Researcher: The target is a putative head-tail joining protein from Acidovorax radicis, possibly just one domain of it.

Target sequence: MQAGRISLKCLLQQPSGAVDELQQPIPDDWVTIAEPWCDPVSQSGIEAIRAGADTSVVRVSMGMRARAGVTAAMRLVGKYSGTVYQIEAVLPDNRDRSRMFLVCKVVS

Starting minibinder: SAEVARLLARVDRLIARAKQLRNNPFARQQLLVHLYALEDILQGAQNGDLPDDDFNEDIEELLEEFINELEEVIEKAEEEEEEEEEEEEHHH

Predicted structure:
């Protein structure tokens, strides 16, 4: 473990692709394809609260080990809390090619 | 460890307190997002679900500092809401 790094276990999920009898996609039907360790890298929300800022959306940048095939159609879910992090962008870590960042919107 | 269990219990109490805040729903959501992330980390540590099988006193200190910070924000919000409720109860 590297000092100062705090990680949570997430479920990386994608839509199942399942359809109903009318060939319509079944909504909110997810399958877990991995359980990566995610490092939240932004805590700016607390400072915004202290400054009196009113932000309507909480965003978190999640660092994780680089993995092919991660897209914005996927989501992360906190393994124990069930918190849903909708992926908005997939970014490489230009300083460490073994890592990547996911820009996520928290869904309440 | 006993320290992880103590921190987790504290986070759970803060979650309950944050859920009672009504005046600023966006601030409440931000607080809860951070508290749920802490719950994930601490429950992981308690269940042996740790990266590289390492969870130490330095990490516990960092988590406690963050919990203290969130508690201060919650306490301030609770005081502001209590003050507003008292003013409403004492109509002219």
């Amino acid at each position: 473990m590297q000092a100062g790094r705090i990680s949570l276990k997430c479920l990386l999920q994608q839509p199942s692709g399942a359809v109903d009898e009318l060939q319509q996609p079944i909504p909110d039907d997810w399958v877990t394809i991995a359980e990566p360790w995610c490092d939240p890298v932004s805590q700016s929300g607390i400072e915004a609260i202290r400054a009196g800022a009113d932000t309507s959306v909480v965003r978190v940048s999640m660092g994780m080990r680089a993995r092919a095939g991660v897209t914005a159609a996927m989501r992360l879910v906190g393994k124990y809390s069930g918190t849903v992090y909708q992926i908005e962008a997939v970014l490489p870590d230009n300083r460490d090619r073994s890592r990547m960042f996911l820009v996520c919107k928290v869904v309440s | 460890s006993a320290e992880v269990a103590r921190l987790l219990a504290r986070v759970d109490r803060l979650i309950a307190r944050a859920k009672q805040l009504r005046n600023n729903p966006f601030a409440r959501q931000q607080l809860l997002v951070h508290l749920y992330a802490l719950e994930d980390i601490l429950q992981g540590a308690q269940n042996g679900d740790l990266p590289d099988d390492d969870f130490n006193e330095d990490i516990e200190e960092l988590l406690e500092e963050f919990i203290n910070e969130l508690e201060e924000v919650i306490e301030k919000a609770e005081e502001e809401e209590e003050e507003e409720e008292e003013e409403e109860e004492h109509h002219h």

Modeller: Every structure here is a prediction, and calculation alone decides whether a mutation strengthens binding, weakens it or leaves it unchanged.

Researcher: The first step mutates the binder with V33T and L62R. V33, in helix 2, rests against target V58 and V106, while L62, in helix 3, has no lasting contact. What happens?

Modeller: The pair is predicted to bind better and becomes the working design. T33 keeps only V58, and R62 reaches target I6. Arginine's long stem may add a useful surface, though the two mutations cannot be judged separately.

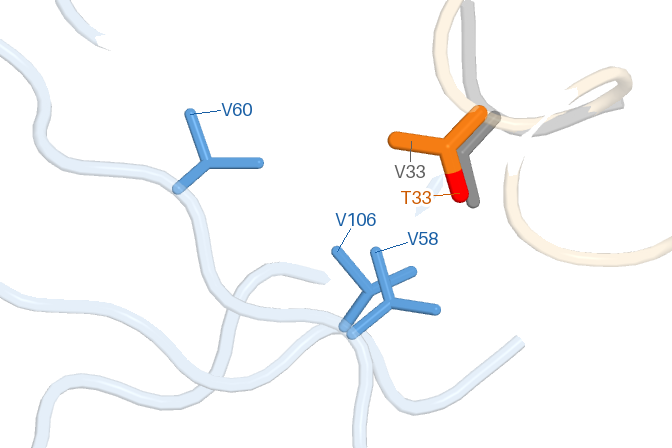
V33T beside target V58, V60 and V106, with the old side chain gray, the new one orange and target residues blue. Dashes in these pictures mark polar contacts in a single prediction; some don't hold up in repeat predictions, and the text doesn't count them.

Researcher: What about N47L with D49F? N47, in helix 2, lies against target Y80. The loop residue D49 touches target W37, forms a salt bridge with K79 and hydrogen-bonds to Y80.

Modeller: The calculation strongly disfavors them, and they are dropped. It finds no reliable placement for the binder, so new contacts are unknown. Phenylalanine can make neither of the aspartate's polar bonds, a plausible cause.

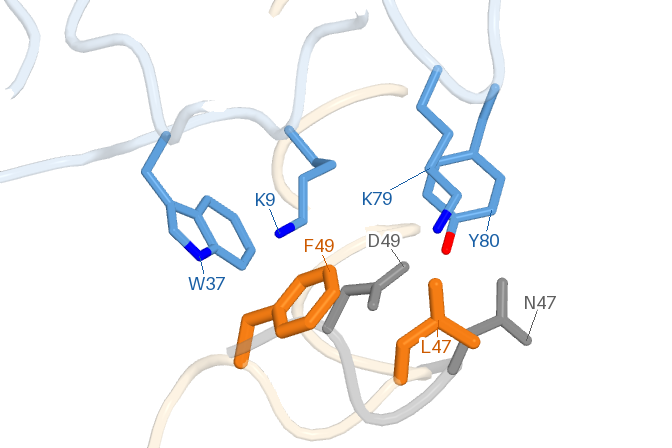
D49F and N47L laid onto the earlier pose, near target W37, K79 and Y80.

Researcher: Suppose the same aspartate changes through D49T, together with L70K in helix 3, where the leucine meets target I46?

Modeller: Predicted binding is far worse, so the working design stands. Again the pose is uncertain. Both D49 replacements remove the charge facing target K79, which suggests that it matters, but lysine may also be a poor neighbor for the hydrophobic I46.

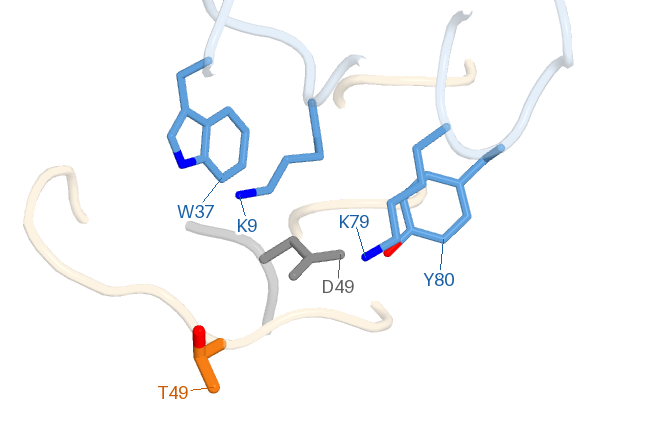
D49T laid onto the earlier pose, near target W37, K79 and Y80.

Researcher: How do R62H and E72D fare in helix 3? R62 leans on target I6, and E72 forms a salt bridge with target R50.

Modeller: They are disfavored by the calculation and left behind. H62 touches target M1 and G4 instead of I6, and D72 loses the bridge. Aspartate keeps the charge but is shorter, so lost reach may be the problem at either position.

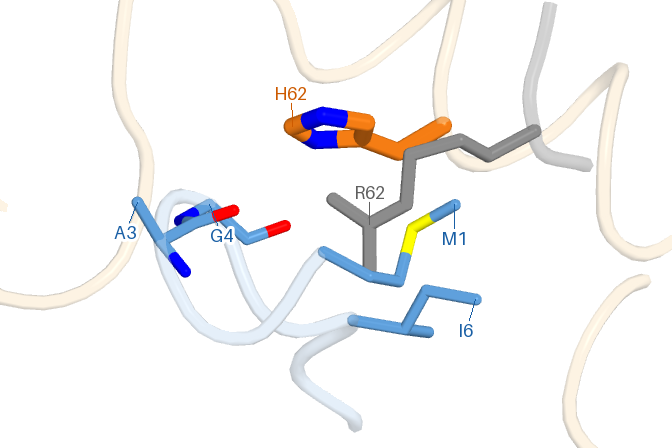
R62H beside target M1, A3, G4 and I6.

Researcher: Now Q29L, L50K and D54G. Q29, in helix 2, touches target V58. In the loop, L50 grazes target W37 and D54 has no regular partner.

Modeller: This set is predicted to bind better and is carried forward. L29 covers target V58 and S108, K50 still only grazes W37, and G54 stays free. Binder D49 also settles against target Y80. Leucine probably suits the valine better than glutamine does, and glycine may relax the loop, but neither is tested alone.

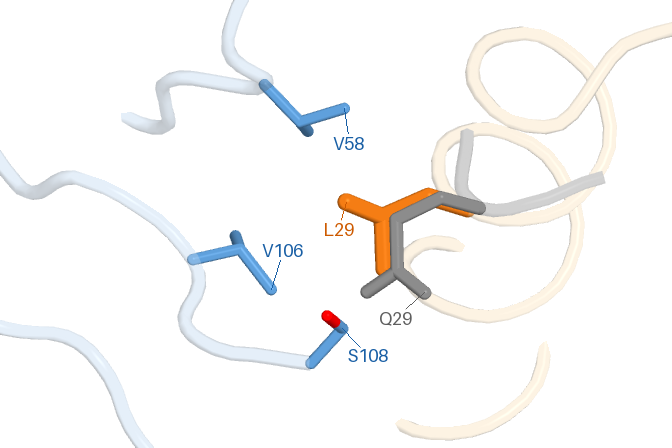
Q29L beside target V58, V106 and S108.

Researcher: And Y36I with E39Y, both in helix 2? Y36 rests on target S81, which E39 only brushes.

Modeller: The variant is predicted to bind worse and is not kept. Y39 meets target Y80 and S81, but I36 only skims S81 and T83. Binder F26 also loses target V58, and L29 loses S108. A branched hydrophobic residue may fit this polar patch poorly.

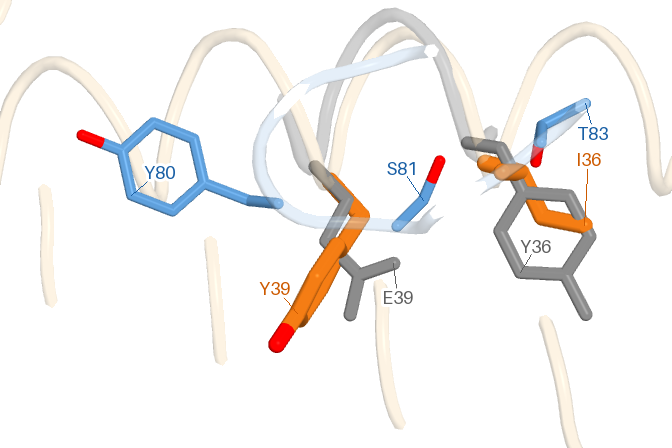
Y36I and E39Y beside target Y80, S81 and T83.

Researcher: What of D40M and E69G? D40, in helix 2, nestles among target L8, G78, Y80 and S81, hydrogen-bonding to the backbone of Y80 and S81 and to the serine side chain. E69, in helix 3, lightly touches target I46 and R50.

Modeller: The calculation disfavors this heavily, so both are discarded. No trustworthy complex emerges. Methionine cannot replace a carboxylate gripping a loop's backbone, and glycine may also weaken helix 3.

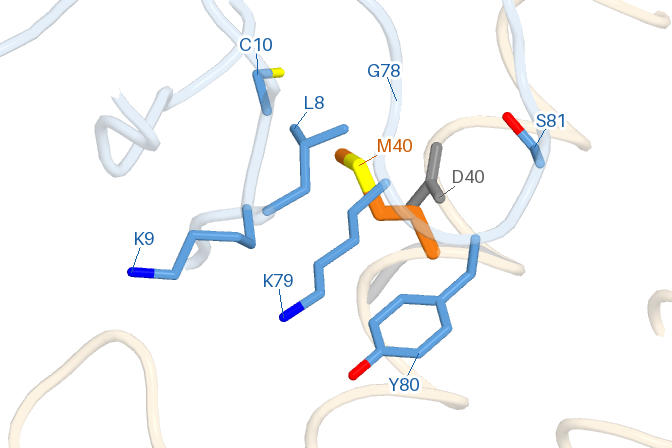
D40M laid onto the earlier pose, near target L8, G78, Y80 and S81.

Researcher: Next come Q43M and D52P. Binder Q43, in helix 2, lies against target Y80, and the loop's D52 makes no consistent contact.

Modeller: These are favored by the calculation and join the working design. M43 stays on Y80, and P52 meets target W37. Binder F55 gains target R5 and I6, and L38 gains M1, while a few contacts fade, including binder Q30 with target V58. Methionine and proline both suit aromatic rings, and proline may stiffen the loop, so either could contribute.

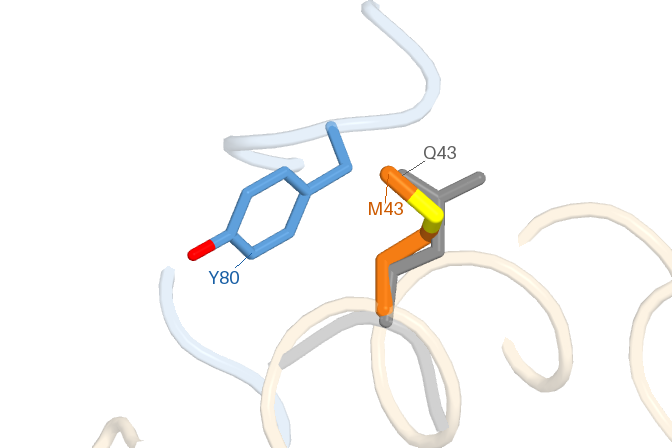
Q43M beside target Y80.

Researcher: What do D40S, P51R and E69K do? D40 holds the target's Y80 and S81 loop, P51 sits against target W37, and E69 touches target I46.

Modeller: The design is expected to bind much worse, and the mutations are set aside. The model cannot settle on a pose. Serine lacks aspartate's charge and reach, which points to D40 again. However, both steps that replace D40 also replace E69, so the cause is not isolated.

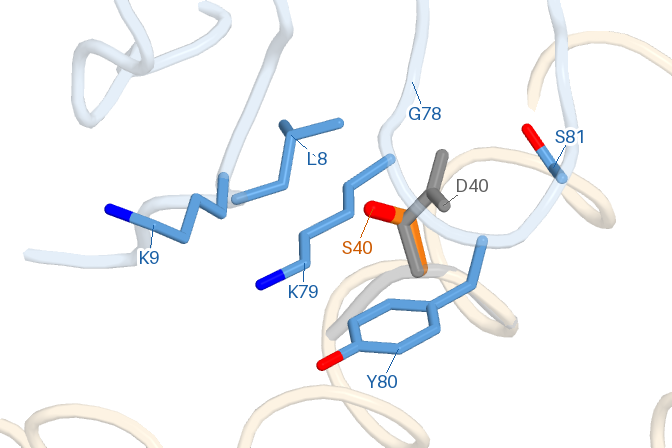
D40S laid onto the earlier pose, near target L8, G78, Y80 and S81.

Researcher: Consider I41V and D58R. I41, in helix 2, contacts target M1, I6 and L8, while the loop's D58 stays clear of the target.

Modeller: Predicted binding is about the same, so the working design stays. V41 retains I6 and L8, and R58 finds no partner. Binder F55 slips off target R5 and I6, while R62 gains target A3. A slightly smaller hydrophobic residue seems adequate at 41.

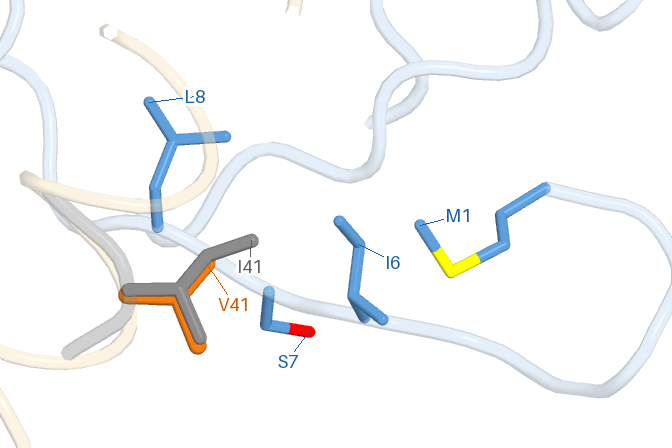
I41V beside target M1, I6, S7 and L8.

Researcher: And D58R paired with A27R, whose alanine in helix 2 just brushes target I49?

Modeller: The calculation has no real preference, and neither is adopted. R27 lies against I49, R58 reaches target A3, and binder D53 bonds to the backbone of target R5. F55 again loses R5 and I6, so gains and losses may cancel.

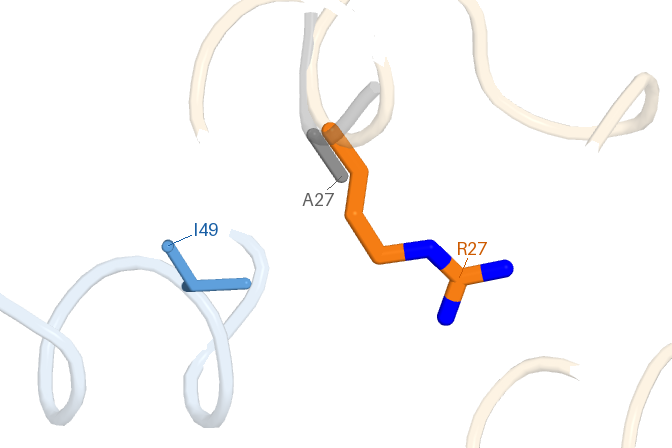
A27R beside target I49.

Researcher: What if A27R comes with H34I? H34, in helix 2, hydrogen-bonds to target Q43 and the backbone of S44.

Modeller: That is also neutral in the calculation and is not retained. R27 meets target I49 again, while I34 touches target G45 and gives up the hydrogen bonds. Those bonds may be worth little after the cost of displacing water.

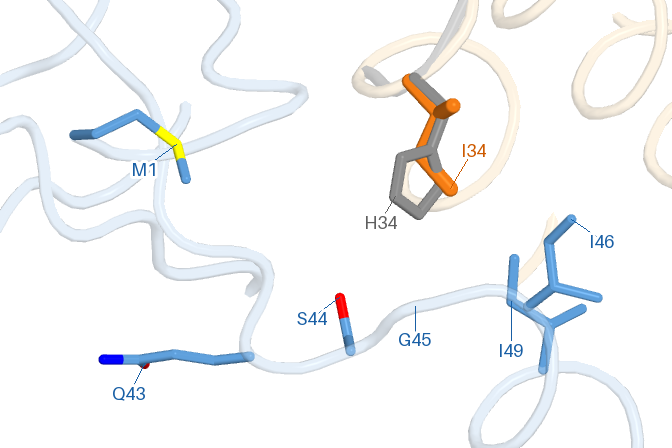
H34I beside target Q43, S44, G45 and I49.

Researcher: How about Y36Q and F66Y? Y36 touches target S81, and F66, in helix 3, touches target M1 and I46.

Modeller: Computed binding hardly moves, and the working design is unchanged. Q36 keeps S81 and hydrogen-bonds to target T83, consistent with a polar residue suiting this spot. Y66 keeps only I46. Binder E69 gains a salt bridge to target R50 as D49 loses its bridge to K79, so that particular bridge may not be indispensable.

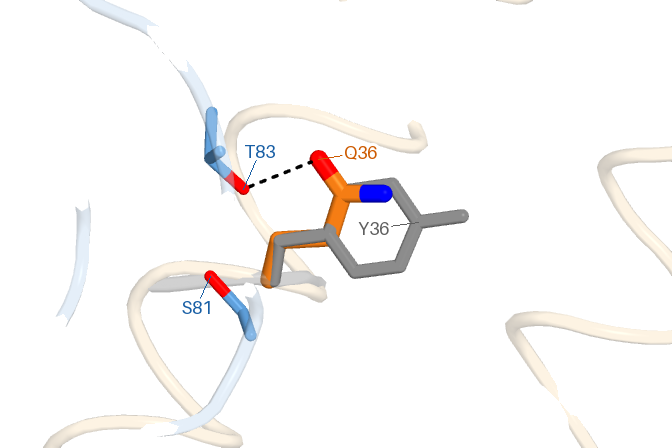
Y36Q beside target S81 and T83.

Researcher: Now L29F with P51M. L29 lies on target V58 and S108, and P51 on target W37.

Modeller: They are predicted to bind about equally well and are passed over. F29 adds target V106, and M51 adds I6 and S7, while binder F26 loses target V57 and F55 loses R5. The larger side chains may simply redistribute the packing.

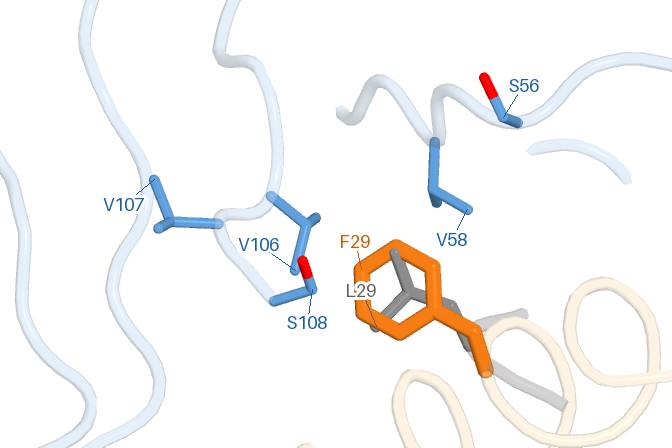
L29F beside target V58, V106 and S108.

Researcher: What about F26H, H34Y and I41F in helix 2? F26 spreads over target A53 and T55 through V58. H34 bonds to target Q43 and S44, and I41 meets target M1, I6 and L8.

Modeller: The calculation disfavors the set, so it goes no further. H26 hydrogen-bonds to T55 but otherwise keeps only V58. Y34 bonds to the S44 backbone and touches target I49, while F41 retains only I6. Reduced hydrophobic coverage at 26, or a ring too bulky for 41, could explain it.

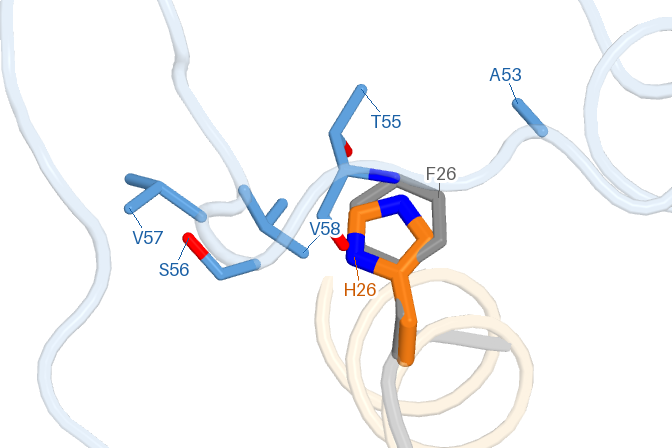
F26H beside target A53, T55, S56, V57 and V58.

Researcher: And I41T with F55L? I41 has those same hydrophobic partners, and the loop's F55 lies across target R5, I6, S7 and D39.

Modeller: This variant is predicted to bind worse and is dropped. T41 trades its packing for a hydrogen bond to the target S7 backbone, L55 disengages, and binder N56 loses its bonds to target R5 and S7. Since similarly sized valine is tolerated at 41, polarity may hurt there, though losing the F55 ring could matter as much.

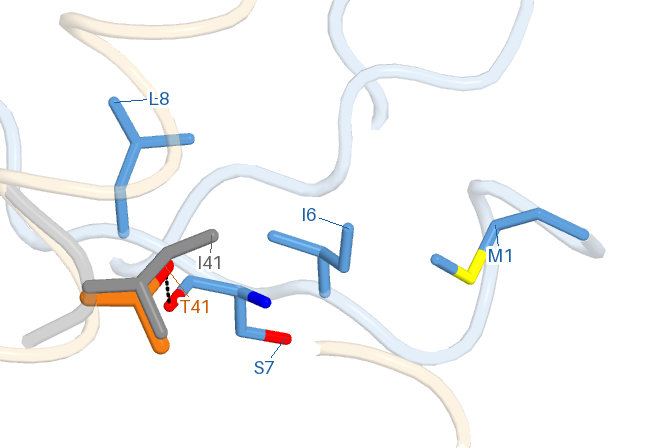
I41T beside target M1, I6, S7 and L8.

Researcher: What follows from H34Q and F66M? H34 bonds to target Q43 and S44, and F66 contacts target M1 and I46.

Modeller: Little changes in predicted binding, so the working design remains. Q34 only skims target Q43, G45 and I46, and M66 grazes I6. Both original residues seem dispensable, although new contacts, including binder T33 with target V106 and E69 with R50, may compensate.

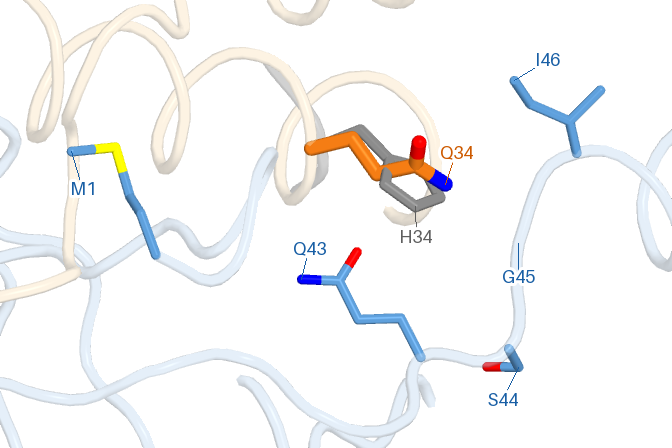
H34Q beside target Q43, S44, G45 and I46.

Researcher: Take L29I and N56T. L29 touches target V58 and S108, while the loop's N56 hydrogen-bonds to the backbone of target R5 and S7.

Modeller: The calculation rates them about level with the working design, and they are left out. I29 keeps V58, T56 lets go, and binder F26 shifts off target V57 and V58. Binder D53 picks up the R5 backbone, so the loop may have alternative ways to hold on.

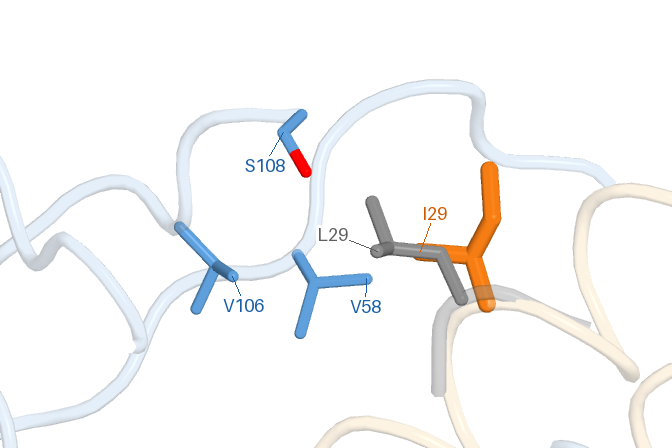
L29I beside target V58, V106 and S108.

Researcher: What about N47M and F66I? N47 touches and hydrogen-bonds to target Y80, and F66 meets target M1 and I46.

Modeller: Binding is predicted to be essentially unchanged, and neither is kept. M47 rests on Y80 without the hydrogen bond, and I66 just brushes I46. This tolerance at 47 suggests that D49F is the likelier source of the earlier loss with N47L.

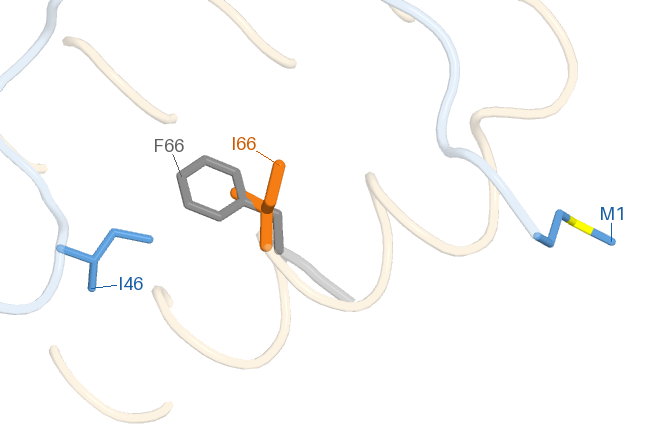
F66I beside target M1 and I46.

Researcher: Which design comes out best overall?

Modeller: The working design with Q29L, V33T, Q43M, L50K, D52P, D54G and L62R. It is predicted to bind far better than the start, with a confidently modelled interface.

Final sequence: SAEVARLLARVDRLIARAKQLRNNPFARLQLLTHLYALEDILMGAQNGDKPPDGFNEDIEERLEEFINELEEVIEKAEEEEEEEEEEEEHHH

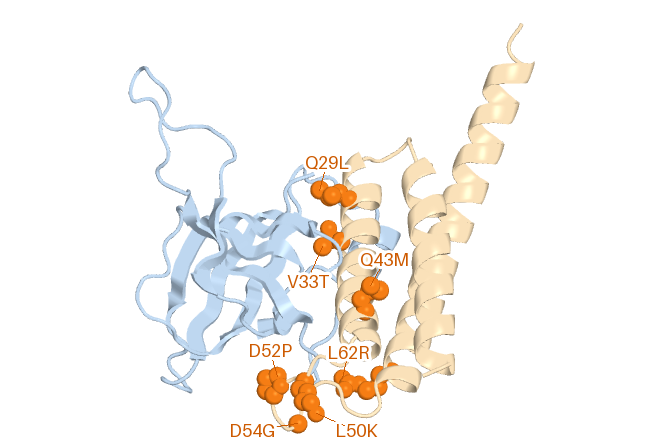
The final complex, with the target pale blue, the binder pale orange and side chains that differ from the start as orange spheres.

Researcher: What does this target want from a binder?

Modeller: The predictions favor aspartate at binder 40, gripping the target's Y80 and S81 loop, and at 49, facing K79 and Y80. Every variant replacing either is strongly disfavored, though always with other mutations present.

They also favor nonpolar coverage: phenylalanine at binder 26 and a hydrophobic residue at 29 near target V58, isoleucine or valine at 41 against I6 and L8, methionine at 43 on Y80, proline at 52 by W37, and phenylalanine at 55 along R5 to S7. In helix 3, they support arginine at 62 reaching target I6, leucine at 70 on I46, and glutamate at 72 pairing with R50. Binder 36 accepts tyrosine or glutamine, and 27, 34, 58 and 66 allow some variety.

The calculations argue against removing those aspartates, shortening 62 and 72 together, or trading hydrophobic coverage at 26 or 41 for a hydrogen bond. Extra contacts alone do not reliably improve predicted binding.